The starting design was a 64-residue minibinder that laid two helices against a bacterial (4Fe-4S)-binding protein.

Target sequence: MNKTININMNKCDGDGICLTNCPNQVFELREITTDEYDSLNFLGKFKTKIKGRVKSFAVNFENCVECGLCIEKCHERAIQFI

Starting design: SLSDEDFAELVALEGMVRAHLDEQERAYKAGKMSKDEEADFDENKELYRMGRRVIRRFLERKNQ

All structures and binding effects described here came from computation, and none was measured.

The binder's first helix covered a hydrophobic patch on the target formed by Phe42, Leu43 and Phe46, using Leu10, Leu13, Glu14, Met16, Val17 and His20. Nearby, binder Asp6 and Glu9 made salt bridges to target Lys49, and Glu9 also hydrogen-bonded to target Tyr37. From the second helix, Asn44, Leu47 and Met50 extended the packing across target Leu43, Phe46, Lys47, Ile50 and Lys51, while Asp40 and Glu43 paired with the target's loop residues Lys11 and Arg77. Each mutant was made from the incumbent, the best design so far, and compared with it.

The first mutant combined Leu13Val with Asp36Arg, and its predicted binding was weaker. Binder Leu13 had lain against target Phe42, Lys45 and Phe46, and the shorter valine no longer reached Lys45. Position 36 only grazed target Arg77 with either side chain. Lost packing was a plausible cause, although a new positive charge near Arg77 could also have contributed.

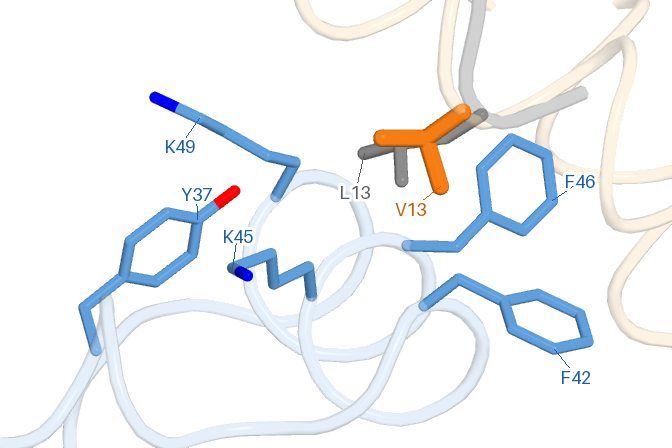
Leu13Val beside target Phe42, Lys45 and Phe46, with the old side chain in gray, the new one in orange and target residues in blue. In every panel, a dashed line is a polar contact in that particular model; only those that persist from model to model count as bonds in the text.

Met16Ile with Asp36Trp was predicted to be neutral. Isoleucine rested on target Phe42 as methionine had, and tryptophan, for all its size, stayed as marginal to target Arg77 as aspartate. The Phe42 ring apparently accepted either aliphatic neighbour. The incumbent was kept, as it was after every tie.

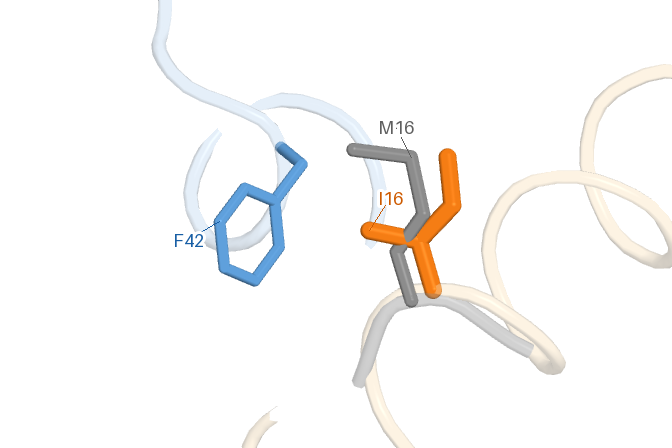
Met16Ile next to target Phe42.

Pairing Ala39Glu with Arg52Glu left predicted binding about the same. Glu39 turned a faint contact with target Arg77 into a salt bridge, while binder position 52 had no stable partner on the target before or after. The extra ion pair may have added little because binder Asp40 and Glu43 already engaged that arginine.

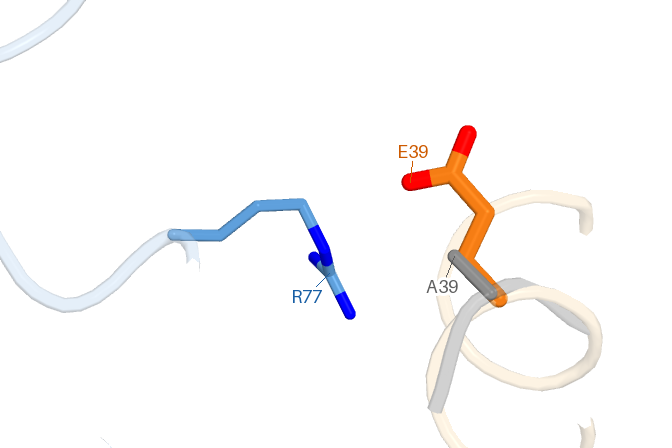
Ala39Glu and target Arg77.

Glu14Tyr together with Ala39Leu came out level in the prediction. Tyrosine kept the contact that glutamate had made with target Phe46, and leucine settled against target Arg77, which alanine had only brushed. Either both edits mattered little or their effects cancelled, and this mutant alone could not say which.

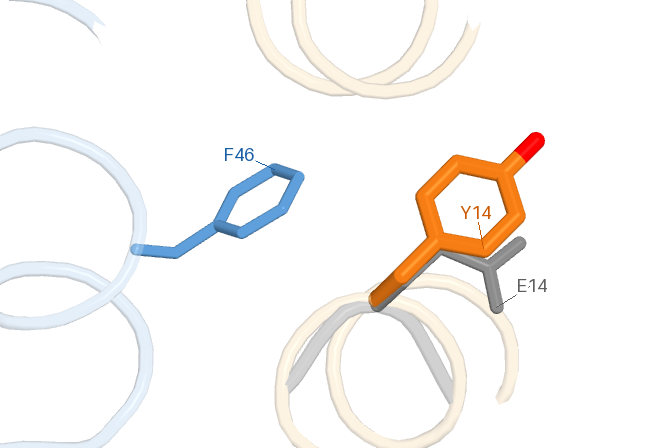
Glu14Tyr beside target Phe46.

Leu47His was predicted to diminish binding. The binder's leucine had spanned target Phe46, Lys47 and Ile50, whereas histidine held only Lys47. A flat, polar ring was probably a poor substitute for a branched hydrocarbon between those nonpolar side chains.

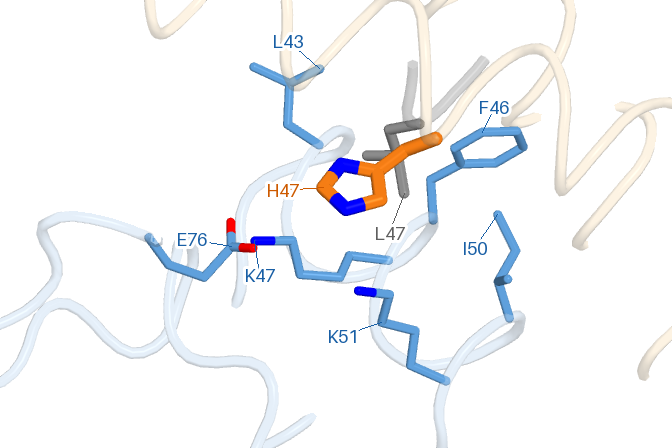
Binder Leu47His among target Leu43, Phe46, Lys47 and Ile50.

The mutant carrying Asp6Glu and Leu13Thr came out behind in the prediction. Glu6 still lay against target Lys49 but lost the salt bridge that aspartate had made. Thr13 gave up target Phe42 and Lys45 and scarcely reached Phe46. Both losses could have counted. Together with the valine mutant, this suggested that position 13 needed leucine's reach, although neither substitution was tested alone.

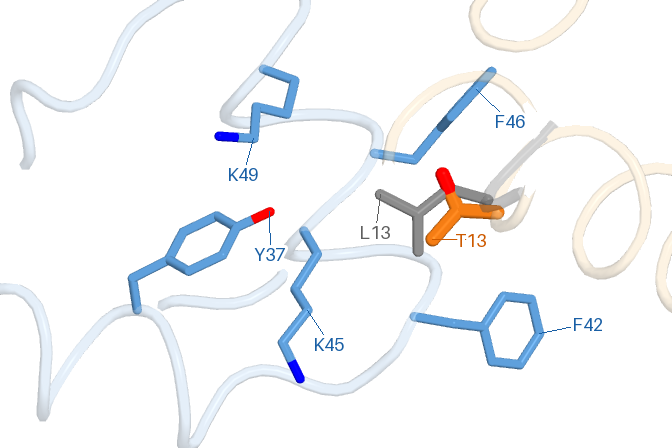
Leu13Thr facing target Phe42, Lys45 and Phe46.

Met33Leu made no appreciable difference to predicted binding. This residue sat in a binder loop and had no lasting contact with the target as either methionine or leucine, so the conservative swap had little to act on.

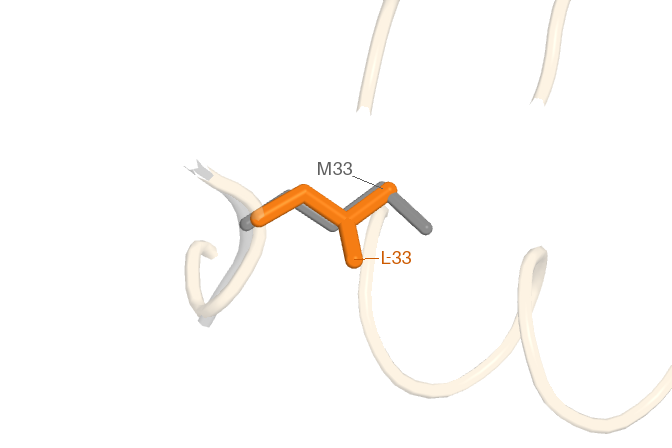
Met33Leu, with no target residue close enough to be drawn.

With Gly51Phe, predicted binding was weaker. The binder's glycine had been at the fringe of target Phe46 and Ile50, and the new ring pressed against both. Elsewhere, binder Leu10 gained a contact with target Lys49, but binder Glu14 lost its contact with Phe46. The side chain seemed to have shifted the existing packing to make room for itself.

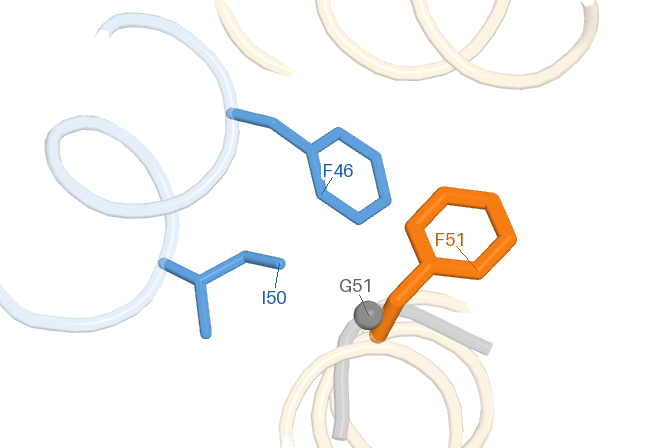
Gly51Phe against target Phe46 and Ile50.

Met50Ile was neutral in the prediction. The binder's isoleucine stayed on target Ile50 but did not extend to target Lys51 as methionine had. The Lys51 contact therefore looked dispensable, at least while the hydrophobic contact with Ile50 remained.

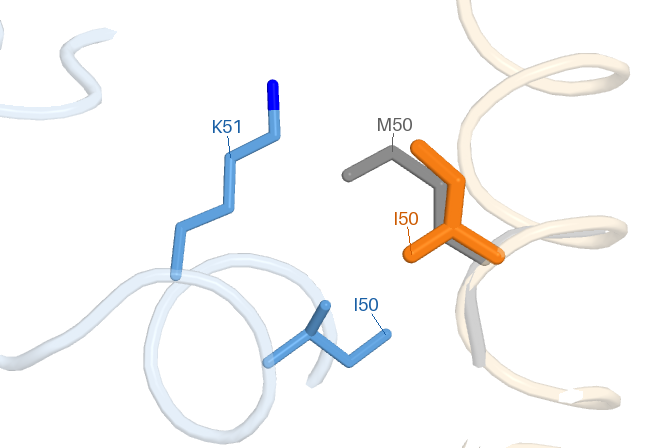
Binder Met50Ile near target Ile50 and Lys51.

Glu43Val and Met50Pro together were predicted to be deleterious. Valine abolished this position's salt bridges to target Lys11 and Arg77, leaving only glancing contacts with target Lys47, His75 and Glu76. Proline lost target Lys51 and nearly lost Ile50, although binder Val54 now reached that isoleucine. Proline also lacks the backbone NH that a helix uses for hydrogen bonding, so lost charge pairing, lost packing and helix strain were all possible causes.

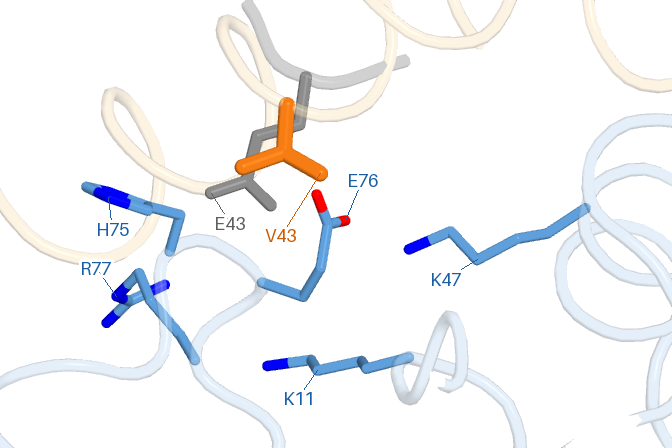
Glu43Val with target Lys11, Lys47, His75, Glu76 and Arg77.

Combining Glu9Lys with Met16Phe gave weaker predicted binding. Binder Glu9 had hydrogen-bonded to target Tyr37, formed a salt bridge with target Lys49 and lain against both, whereas lysine made no steady contact at all. Phe16 retained the contact with target Phe42. The charge reversal beside Lys49 was the likelier cause, though the two edits were not separated.

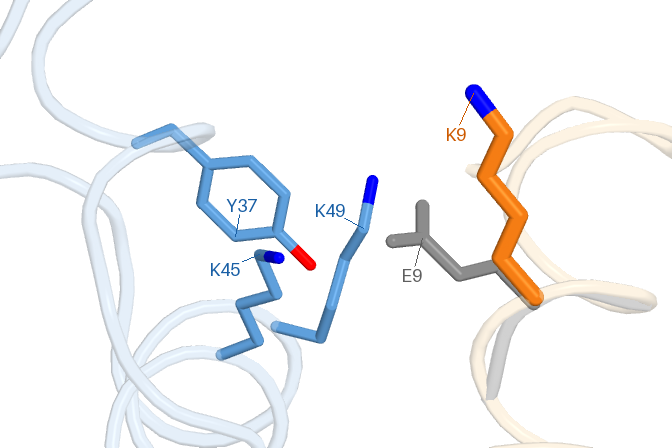
Glu9Lys near target Tyr37, Lys45 and Lys49.

Ala39Leu on its own was predicted to boost binding, and this mutant became the incumbent. Where alanine had hardly reached target Arg77, leucine lay against it. Arginine offers an aliphatic stem and a flat face as well as a charge, and leucine probably covered some of that surface. The earlier tie for the same edit with Glu14Tyr now suggested that tyrosine had offset the gain.

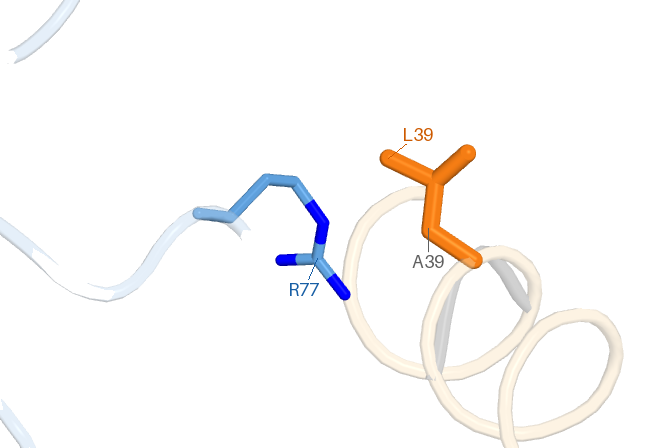
Ala39Leu alongside target Arg77.

Glu14Gln, made with Leu39 now in place, came out behind in the prediction. Glutamine lay against target Phe46 just as glutamate had, so the contacts did not explain the result. The negative charge may have suited this lysine-rich face of the target, which would also fit the suspected cost of tyrosine.

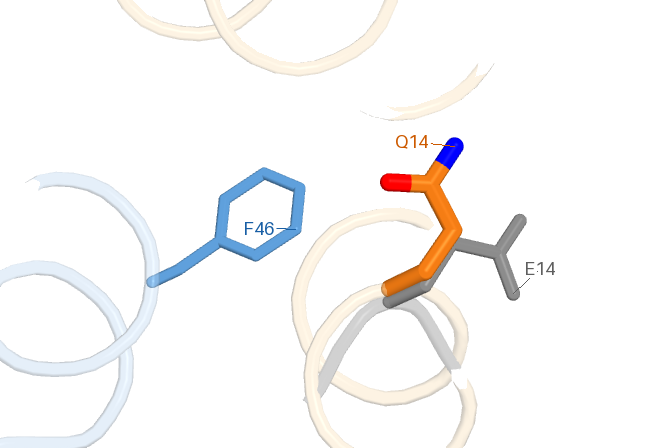
Glu14Gln next to target Phe46.

For Gly51Val, predicted binding was far weaker. Valine made the closer contacts with target Phe46 and Ile50 that glycine lacked, and binder Asp36 gained a salt bridge to target Arg77. However, binder Glu14 came away from Phe46, and binder Asn44 from target Leu43. As with phenylalanine, added bulk at position 51 appeared to disturb the fit around it. Valine branches right next to the backbone, which may have made it especially hard to accommodate.

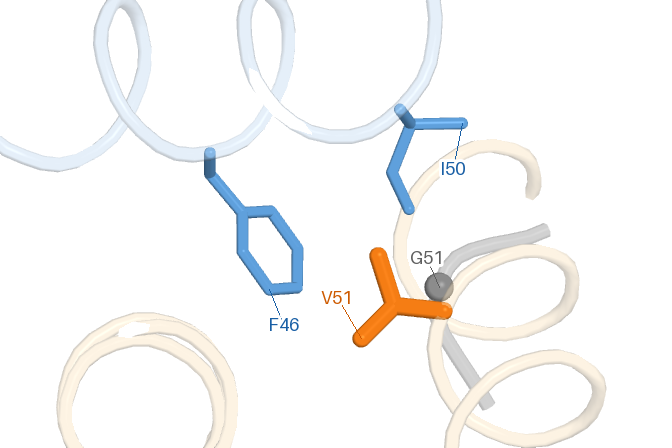
Gly51Val facing target Phe46 and Ile50.

Predicted binding was essentially unchanged by Asp36Asn. Both side chains only skimmed target Arg77, and removing the charge had no evident cost. In line with the tryptophan mutant, binder position 36 seemed to contribute little from the rim of the interface.

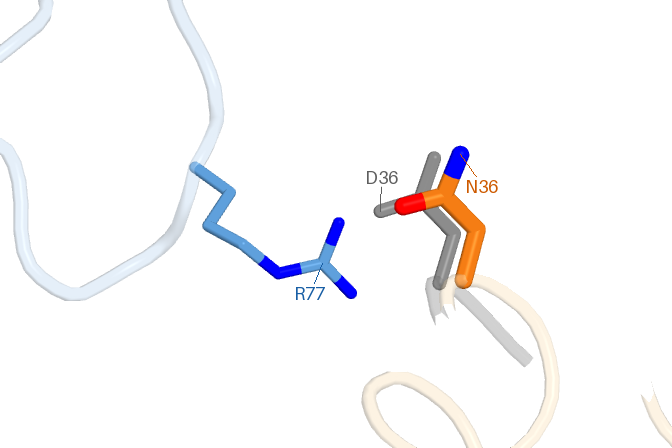
Asp36Asn near target Arg77.

Leu2Met with Glu43Asp came out ahead in the prediction, and both edits passed into the new incumbent alongside Leu39. Met2, in a loop at the start of the binder, was as loosely associated with target Lys49 as leucine had been. Binder Asp43 kept the salt bridge to target Arg77 but dropped the one to Lys11. These contacts offered no clear reason for the gain, and neither edit could be credited alone, but an acid at position 43 evidently did not have to reach both partners.

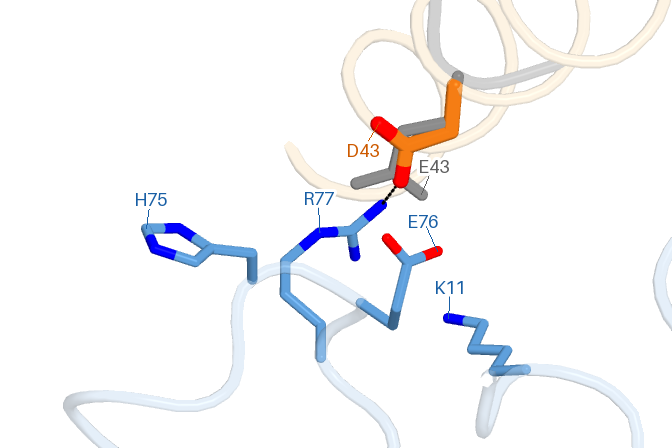
Glu43Asp with target Lys11, His75, Glu76 and Arg77.

Asp42Glu was predicted to be neutral. Binder position 42 had no persistent contact with the target in either form, and the edit lengthened the side chain while preserving its charge.

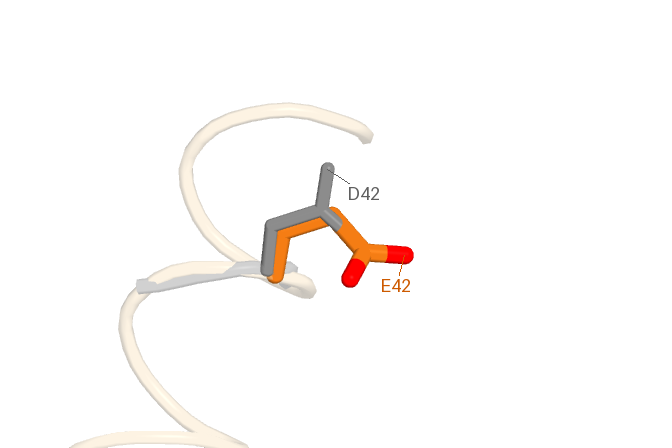
Asp42Glu, with no target residue near enough to be shown.

Val17Thr neither raised nor lowered predicted binding appreciably. Binder Val17 had touched target Phe42, Leu43 and Phe46, and threonine, similar in shape but more polar, kept only Phe46. The contacts did not explain this tolerance, though neighbouring binder residues may have covered the patch well enough. Valine stayed in the incumbent.

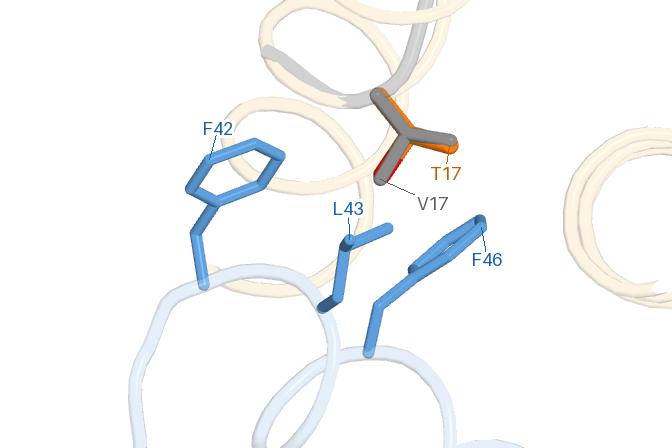
Val17Thr beside target Phe42, Leu43 and Phe46.

The best design overall carried Leu2Met, Ala39Leu and Glu43Asp. Its predicted binding was far stronger than that of the starting design, and its interface was modelled with confidence. The original hydrophobic contacts remained, and binder His20 now reached target Leu43 as well as Phe42. Binder Leu39 lay against target Arg77 and also made a backbone hydrogen bond to it.

Final design: SMSDEDFAELVALEGMVRAHLDEQERAYKAGKMSKDEELDFDDNKELYRMGRRVIRRFLERKNQ

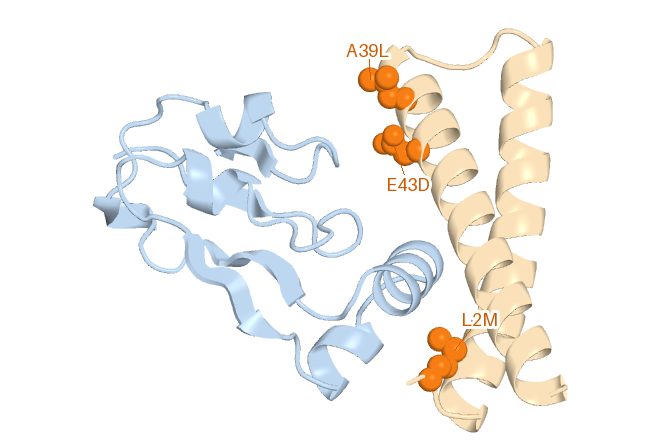
The whole final complex, with the target in pale blue, the binder in pale orange and the side chains that differ from the start as orange spheres.

For this target, the predictions favored a close nonpolar fit over Phe42, Leu43, Phe46 and Ile50. On the binder, that meant leucine at position 47 and probably at 13, supported by Leu10, His20 and Asn44. Positions 16 and 50 accepted methionine or isoleucine, and position 17 accepted valine or threonine. Position 51 did best as glycine, since both larger residues added contacts of their own while costing others.

Around that patch, the predictions favored acids facing the target's basic residues: binder Asp6 and Glu9 at Lys49, Asp40 at Lys11 and Arg77, and Asp43 at Arg77. Glutamate was also preferred at binder position 14. The clearest single predicted gain came from leucine at position 39 against target Arg77, whereas a mutant with another acid there only tied. The changes to avoid were bulk at binder position 51, histidine at 47 and loss of the charge at 14. Shorter residues at 13, glutamate at 6, lysine at 9, valine at 43 and proline at 50 were also suspect, though each was seen only alongside another edit.